Student: The target is cytochrome C from Campylobacterota.

Target sequence: MKRTLLAFITLAALTSSLYAYSQEDRIKDMRTMADALAEVQKGILYNNKKLVHDGIENLKKASKNIEITPKSDMDYSATFAKSQAVNIFRYANKVNLSMDEGKKHSALTNYTKVMNQCISCHNKIRKWNQ

Starting binder: NEEIEAFIREMAERLDDAFYLPENIERFFAKQGLSSDEQIAVAQALIKAAREKRKTSGNKDAYDISINALKNILNDAKEERAAEQ

Modelled complex:
Amino acid sequence: MKRTLLAFITLAALTSSLYAYSQEDRIKDMRTMADALAEVQKGILYNNKKLVHDGIENLKKASKNIEITPKSDMDYSATFAKSQAVNIFRYANKVNLSMDEGKKHSALTNYTKVMNQCISCHNKIRKWNQ
Amino acid sequence: NEEIEAFIREMAERLDDAFYLPENIERFFAKQGLSSDEQIAVAQALIKAAREKRKTSGNKDAYDISINALKNILNDAKEERAAEQ
């Protein structure tokens, strides 16, 4: 029926593609964010602004891709997910600003705030501290 | 002061753009060297404006995301002020 109505194949494929942000895509983006955070940490420790900027850019790209479908037994919404991504962007940008100003302790503080956003979202979505 | 008020008016036109809002605000804070008191005042003004625009908006979620971001900016500025005492 749906596949045999493939006179709409391009529309159906486009609809699937538009909604096709899968669990696999989310896992890949989460892995990219973890790798980016490790890169940023190394950049802070070695006072390497380029490494920090590269890591922050990768972090921001991946965090903007994250979509979370609300479920009835999870107290989350698309609005909540976007708010978390916005907060990640904010603190990620402050890491860059801190490094550019030579304020390494501030860079570490803002890096920790990025990590706190990641943990806060995970605790609510995955119930890690049930 | 006039620069702060002009900035608030500029940001007030884009209160439904949550991804762009914090970067512009914090860049302004750094560029102008705003005190914690000035940062608190800016954040409070923008939250008030966002709540007002939210009342008649057909896209309340966009304003809710922005208000959350502004509240985080406000809380950080309050923490900075407390640390100065």
């Amino acid at each position: 029926m749906k596949r045999t109505l493939l006179a709409f194949i391009t529309l159906a494929a486009l609809t699937s593609s538009l909604y096709a942000y899968s669990q696999e895509d989310r896992i890949k983006d989460m892995r990219t964010m973890a790798d980016a955070l490790a890169e940023v940490q190394k950049g802070i420790l070695y006072n390497n602004k380029k490494l920090v900027h590269d890591g922050i850019e990768n972090l921001k790209k991946a965090s903007k891709n994250i979509e979370i479908t609300p479920k009835s037994d999870m107290d989350y919404s698309a609005t909540f997910a976007k708010s978390q991504a916005v907060n990640i962007f904010r603190y990620a940008n402050k890491v860059n600003l801190s490094m550019d100003e030579g304020k390494k302790h501030s860079a570490l503080t803002n890096y920790t705030k990025v990590m706190n956003q990641c943990i806060s979202c995970h605790n609510k979505i995955r119930k890690w501290n049930q | 002061n006039e620069e702060i008020e002009a900035f608030i008016r500029e940001m007030a036109e884009r209160l439904d753009d949550a991804f762009y809002l914090p970067e512009n605000i914090e860049r302004f804070f750094a560029k102008q060297g705003l005190s914690s008191d000035e940062q608190i005042a800016v954040a409070q003004a923008l939250i008030k404006a966002a709540r007002e625009k939210r009342k008649t908006s057909g896209n309340k979620d966009a304003y809710d995301i922005s208000i959350n971001a502004l509240k985080n900016i406000l809380n950080d500025a309050k923490e900075e002020r407390a640390a100065e005492q």

Every structure and binding outcome here is predicted from a model of the complex, and none is measured.

The first mutant is I65Y. The binder's I65, on helix 4, rests against the target's T79 and K82. What happens?

Tutor: Predicted affinity decreases, so the starting design remains the current lead. Y65 meets target T79, F80 and S83, but the binder shifts, and its F19 loses contact with target A85, V86 and F89. Accommodating the larger ring probably costs hydrophobic packing elsewhere.

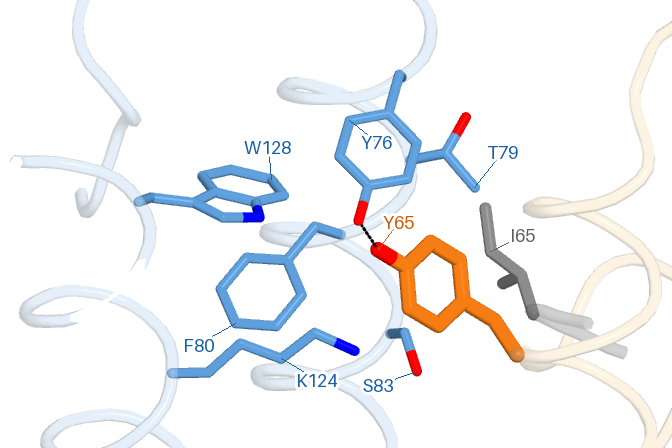
I65Y near target T79, F80 and S83, with the old binder laid onto the new pose, the old side chain gray, the new one orange and target residues blue. Each close-up shows one of several predicted models, with close polar atoms joined by dashes; the text counts only contacts that most of the models share.

Student: What about N72E? On helix 4, N72 forms a hydrogen bond with target N87.

Tutor: Predicted affinity is essentially unchanged, and the replacement is not kept. E72 only grazes target N87 and R90, and binder D76 loses its hydrogen bond to target Y91. The bond made by N72 seems dispensable.

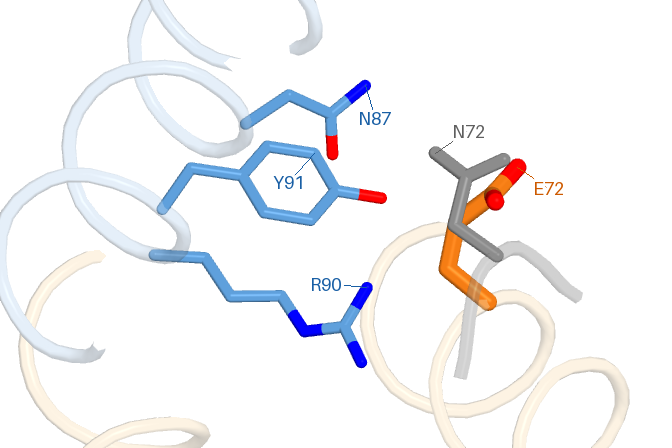
N72E beside target N87, R90 and Y91.

Student: In E26Q/I65D, the original E26 on helix 2 lies against target R90 and K94, forming salt bridges with both, while I65 touches target T79 and K82. How does the pair fare?

Tutor: It comes out about level, so the current lead stays. Q26 trades the salt bridges for hydrogen bonds to target N93 and the backbone of R90. Binder D65 and E23 gain salt bridges to target K82 and K60, respectively. Gains may offset losses, though the two replacements cannot be judged separately.

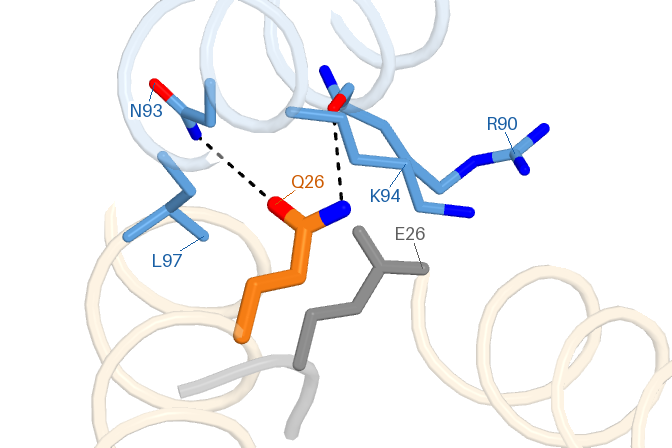
E26Q with target R90, N93, K94 and L97.

Student: And E23N? E23, on helix 2, only brushes target N93.

Tutor: Predicted affinity increases, and this mutant becomes the current lead. N23 settles against target N93, and binder I65 gains contact with target V86. The shorter, neutral amide plausibly fits this polar spot better than glutamate.

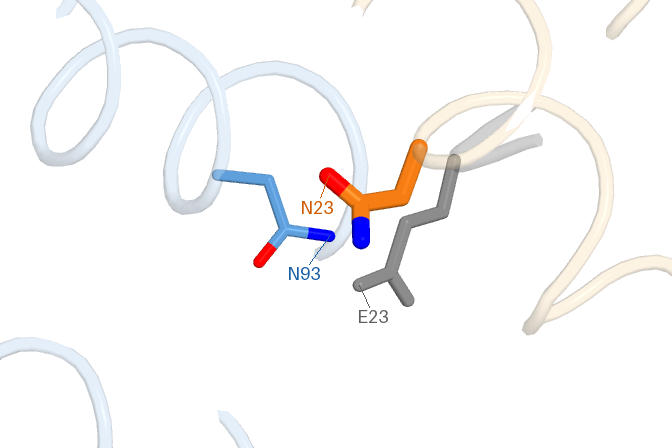
E23N next to target N93.

Student: From there, consider N23Q/N68L. N23 sits against target N93, and N68, on helix 4, hardly reaches target S83 and N87.

Tutor: That mutant is inferior by the score. Q23 keeps the contact with target N93 and adds a hydrogen bond, while L68 just skims target S83. Leucine may be poorly buried there, but the contacts do not reveal which replacement is responsible.

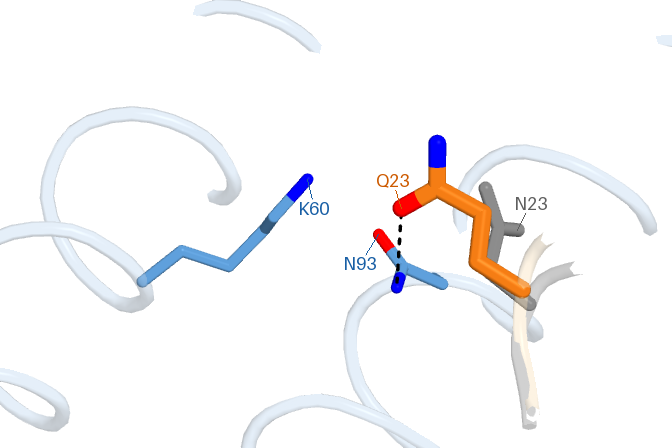
N23Q with target K60 and N93.

Student: What does I65Y/N72S do? I65 now touches target T79, K82 and V86, and N72 has its hydrogen bond to target N87.

Tutor: It comes out behind in the prediction. Y65 retains target T79 and K82 but loses V86, and S72 makes only glancing contacts. New polar links from binder N23, N68 and D76 do not compensate. Given its earlier result, the tyrosine is the likelier cause.

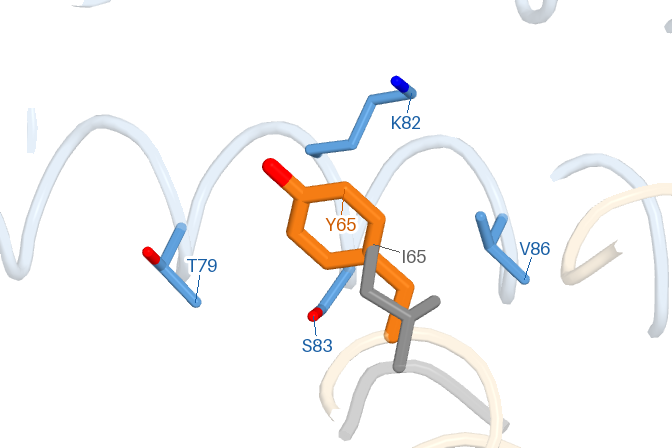
I65Y among target T79, K82, S83 and V86.

Student: A30, on helix 2, is scarcely in contact with target L97 and E101. How about A30V?

Tutor: Predicted affinity holds steady, and the current lead keeps alanine. V30 reaches target E101, but a small nonpolar contact with a charged residue probably adds little.

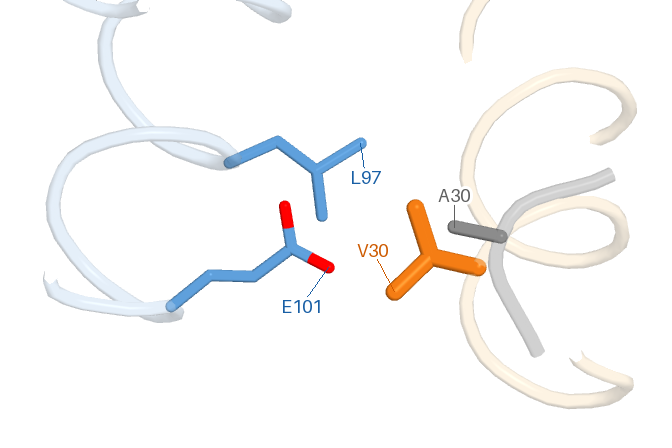
A30V near target L97 and E101.

Student: I73, on helix 4, leans on target R90. What comes of I73Y?

Tutor: Predicted affinity is lower. Y73 still touches target R90, but the contacts of helix 2 rearrange. Binder P22 gains some, while A18, N23 and E26 lose their packing against target V86, N93 and R90, respectively. The ring may disturb how the two helices sit around that arginine.

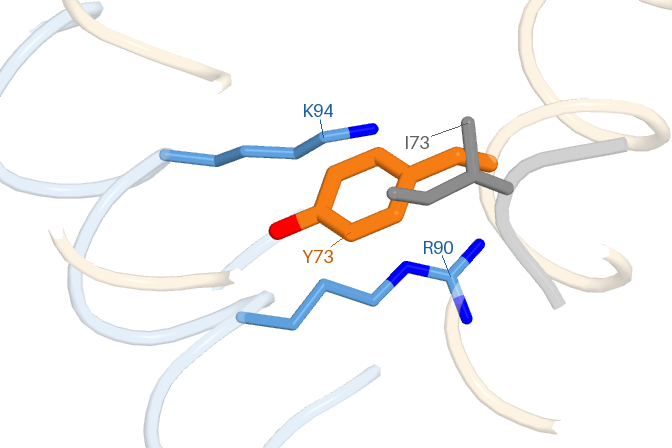
I73Y beside target R90 and K94.

Student: What about I65Y alone on the current lead, where I65 contacts target T79, K82 and V86?

Tutor: Predicted affinity decreases sharply. The model cannot place the binder reliably, so there are no new contacts to interpret. All the mutants with this tyrosine fall behind, suggesting that the site handles a bulky ring poorly.

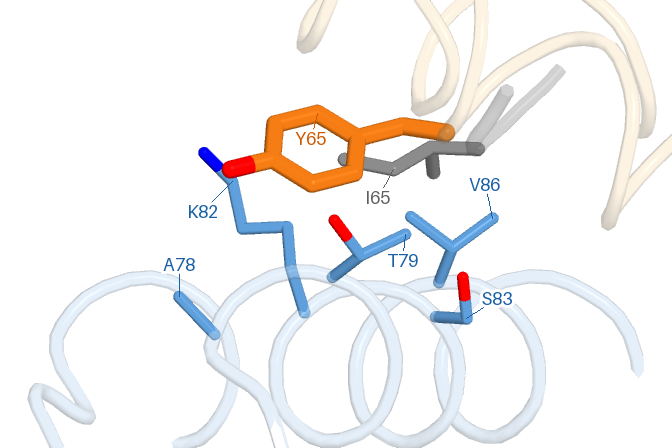
I65Y with target T79, K82, S83 and V86.

Student: A69, on helix 4, lightly touches target V86 and N87. How does A69T compare?

Tutor: It is inferior by the score. T69 presses against target V86, while binder I65 loses its own contact with that valine. The new contact seems to displace an existing one, and it may put a hydroxyl in an awkwardly nonpolar setting.

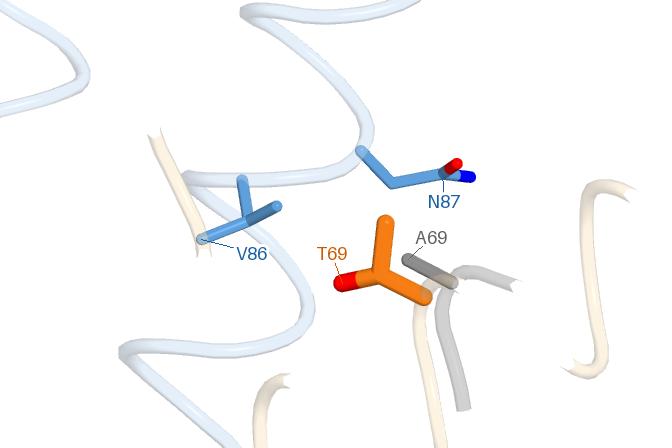
A69T near target V86 and N87.

Student: Next is P22W/D61L. P22, on helix 2, rests on target R90, and D61, on helix 4, just grazes target T79.

Tutor: This mutant falls far behind in the prediction, with no dependable binding arrangement. Tryptophan may be too large for the space beside target R90, although losing the aspartate could also matter.

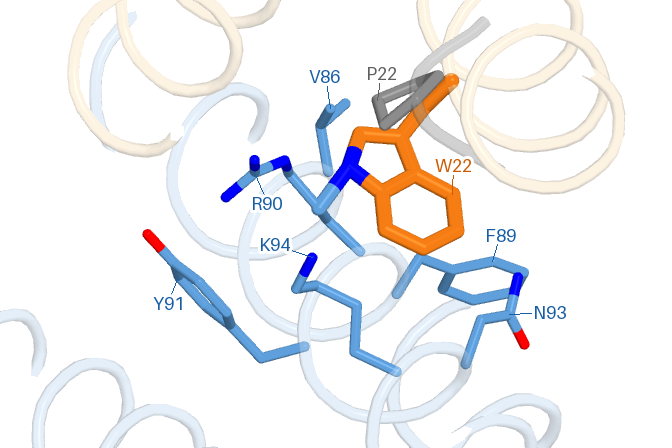
P22W among target V86, F89, R90 and N93.

Student: What if I73, lying against target R90, gets smaller with I73V?

Tutor: Predicted affinity decreases. V73 still touches target R90, so the contacts offer no clear explanation. With both valine and tyrosine behind, isoleucine may best match the nonpolar stretch of the arginine side chain.

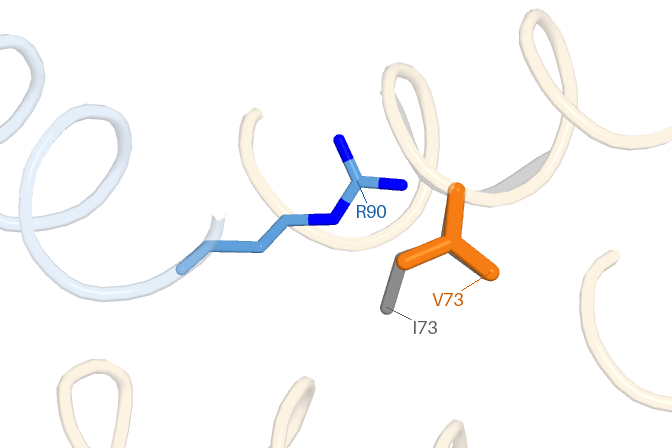
I73V next to target R90.

Student: E26 has salt bridges to target R90 and K94. What is the result of E26K?

Tutor: Predicted affinity is much lower, and the binder's placement becomes uncertain. Lysine would bring a positive charge toward two positive target residues, probably turning attraction into repulsion.

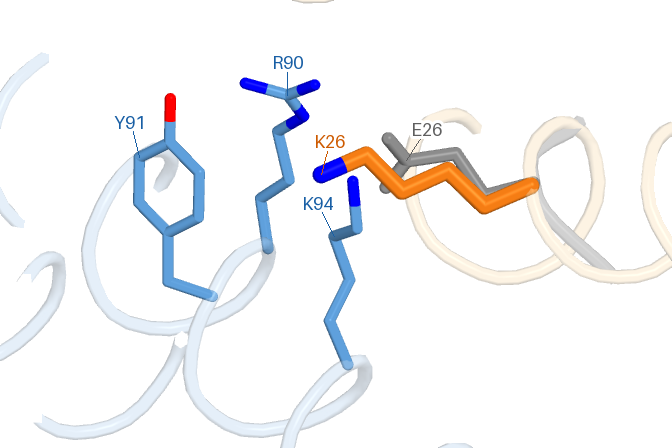
E26K laid onto the earlier design's pose, with target R90, Y91 and K94.

Student: And N23L/N72D? N23 contacts target N93, and N72 is hydrogen-bonded to target N87.

Tutor: The pair comes out behind in the prediction. L23 still meets target N93, while D72 loses the hydrogen bond. Since N72E makes little difference, a nonpolar leucine facing a polar amide is a plausible cause, but neither replacement is tested alone.

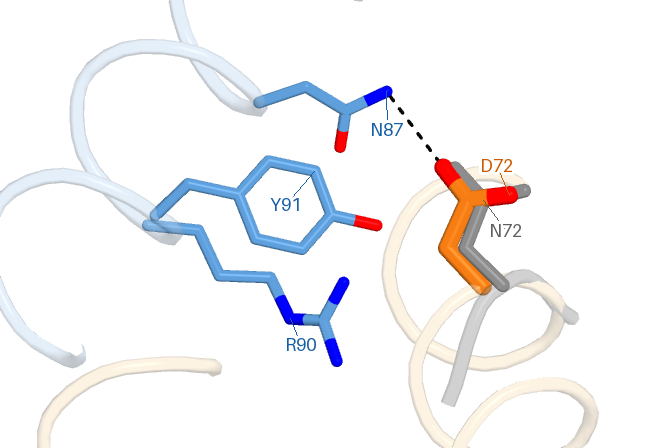
N72D beside target N87, R90 and Y91.

Student: How does E26W do, replacing the glutamate paired with target R90 and K94?

Tutor: It is far inferior by the score, and no trustworthy pose emerges. Tryptophan cannot form those salt bridges, and its bulk probably crowds the site.

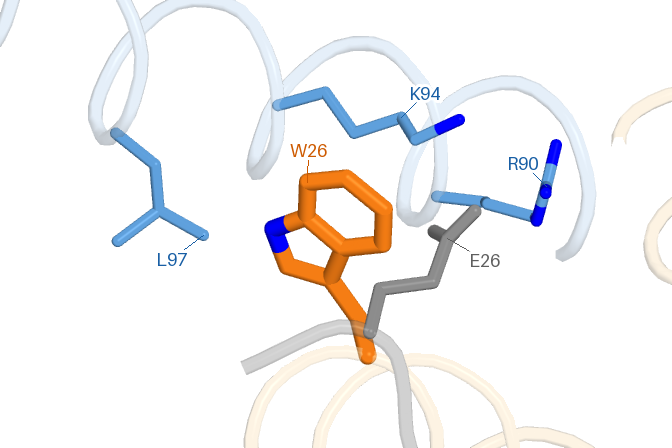
E26W with target R90, K94 and L97.

Student: And E26D, replacing that same partner of target R90 and K94?

Tutor: Predicted affinity increases greatly, making E23N/E26D the current lead. D26 lies against both target residues but keeps a salt bridge only to R90. Binder N23 and N68 gain hydrogen bonds to target N93 and N87, respectively, and binder D76 nestles against target Y91. The shorter acid may let both helices sit more snugly while preserving a favorable charge.

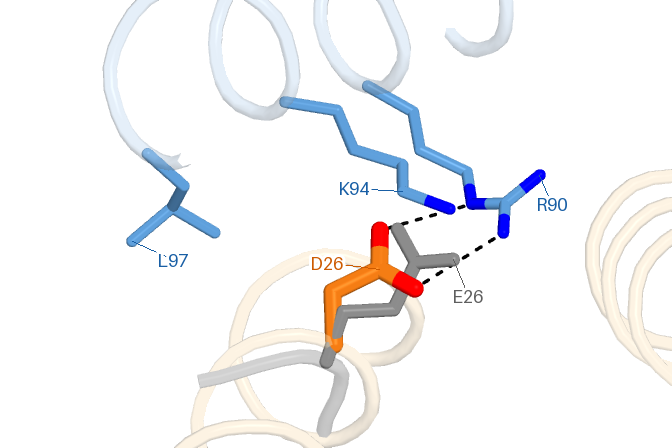
E26D with target R90, K94 and L97.

Student: N72 still has its hydrogen bond to target N87. What does N72S do here?

Tutor: The prediction is about even, so N72 stays. S72 only skims target N87, R90 and Y91, and binder N68 also loses its bond to target N87. Again, hydrogen bonds to that residue appear to contribute little.

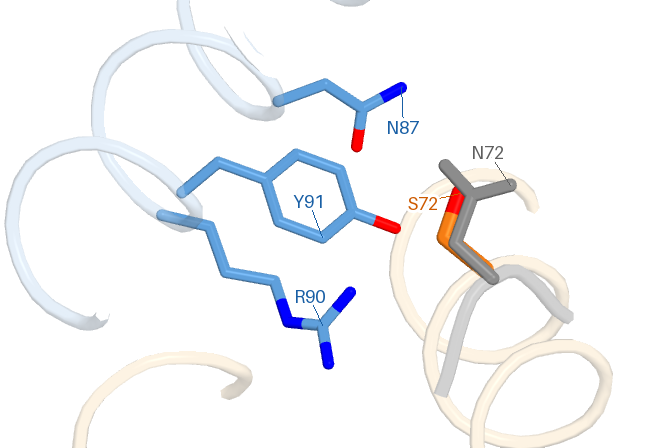
N72S near target N87, R90 and Y91.

Student: What about P22A/A30V? P22 sits against target R90, and A30 hardly reaches target E101.

Tutor: This mutant comes out ahead in the prediction, and both replacements join the current lead. A22 keeps the contact with target R90, and V30 meets target E101. Binder N23 gains contact with target F89, and binder D76 adds a salt bridge to target K94, though some contacts disappear, including a salt bridge from binder E79 to target K113. A30V alone makes no clear difference in an earlier design, which hints that alanine suits the helix better than proline at position 22, but P22A is never isolated.

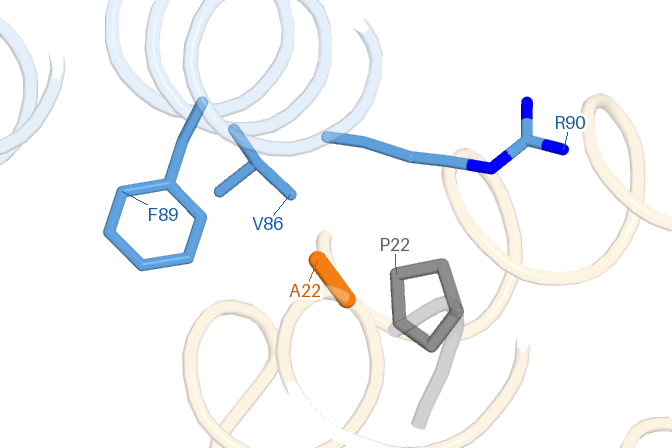
P22A beside target V86, F89 and R90.

Student: Consider F19Y/A69L. F19, on helix 2, lies among target K64, K82, A85, V86 and F89, while A69 brushes target V86 and N87.

Tutor: Predicted affinity is about the same, and neither replacement is kept. Y19 loses target A85 but retains the rest, and L69 reaches target V86 and R90. Binder N68 regains its bond to target N87, while binder D76 loses its salt bridge to target K94. These changes may roughly cancel.

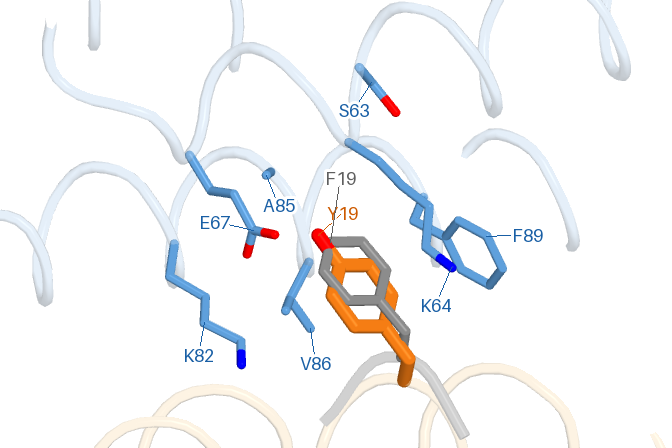
F19Y among target K64, K82, A85, V86 and F89.

Student: Which design is best overall?

Tutor: P22A/E23N/E26D/A30V, whose predicted affinity is far higher than the start's and whose interface is modeled with confidence.

Its sequence: NEEIEAFIREMAERLDDAFYLANNIDRFFVKQGLSSDEQIAVAQALIKAAREKRKTSGNKDAYDISINALKNILNDAKEERAAEQ

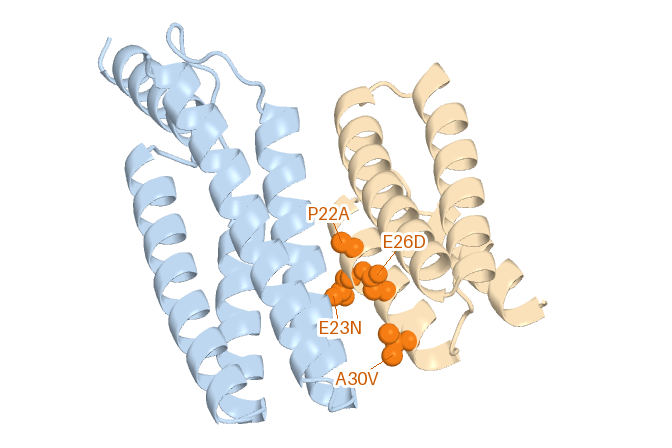
The whole final complex, with the target pale blue, the binder pale orange and side chains that differ from the start as orange spheres.

Student: So what does this target want from a binder?

Tutor: The predictions favor helices 2 and 4 covering a nonpolar patch and pairing acids with the basic residues beside it. Binder A18 and the aromatic F19 cover target V86, with F19 extending to target A85 and F89. Binder D26 and D76 both form salt bridges with target R90, and D76 also pairs with target K94 and K113. A18 and D76 are never varied, so their roles rest on modeled contacts alone.

The clearest preference is for a short acid at binder position 26. The predictions also favor asparagine at 23, facing target N93, isoleucine at 73, against target R90, and alanine at 22 together with valine at 30. Isoleucine serves at 65, while position 72 tolerates glutamate or serine.

They disfavor lysine or tryptophan at 26, tyrosine at 65 or 73, valine at 73, threonine at 69 and possibly tryptophan at 22. On this surface, modest side chains with suitable charge and shape are generally predicted to do better than added bulk.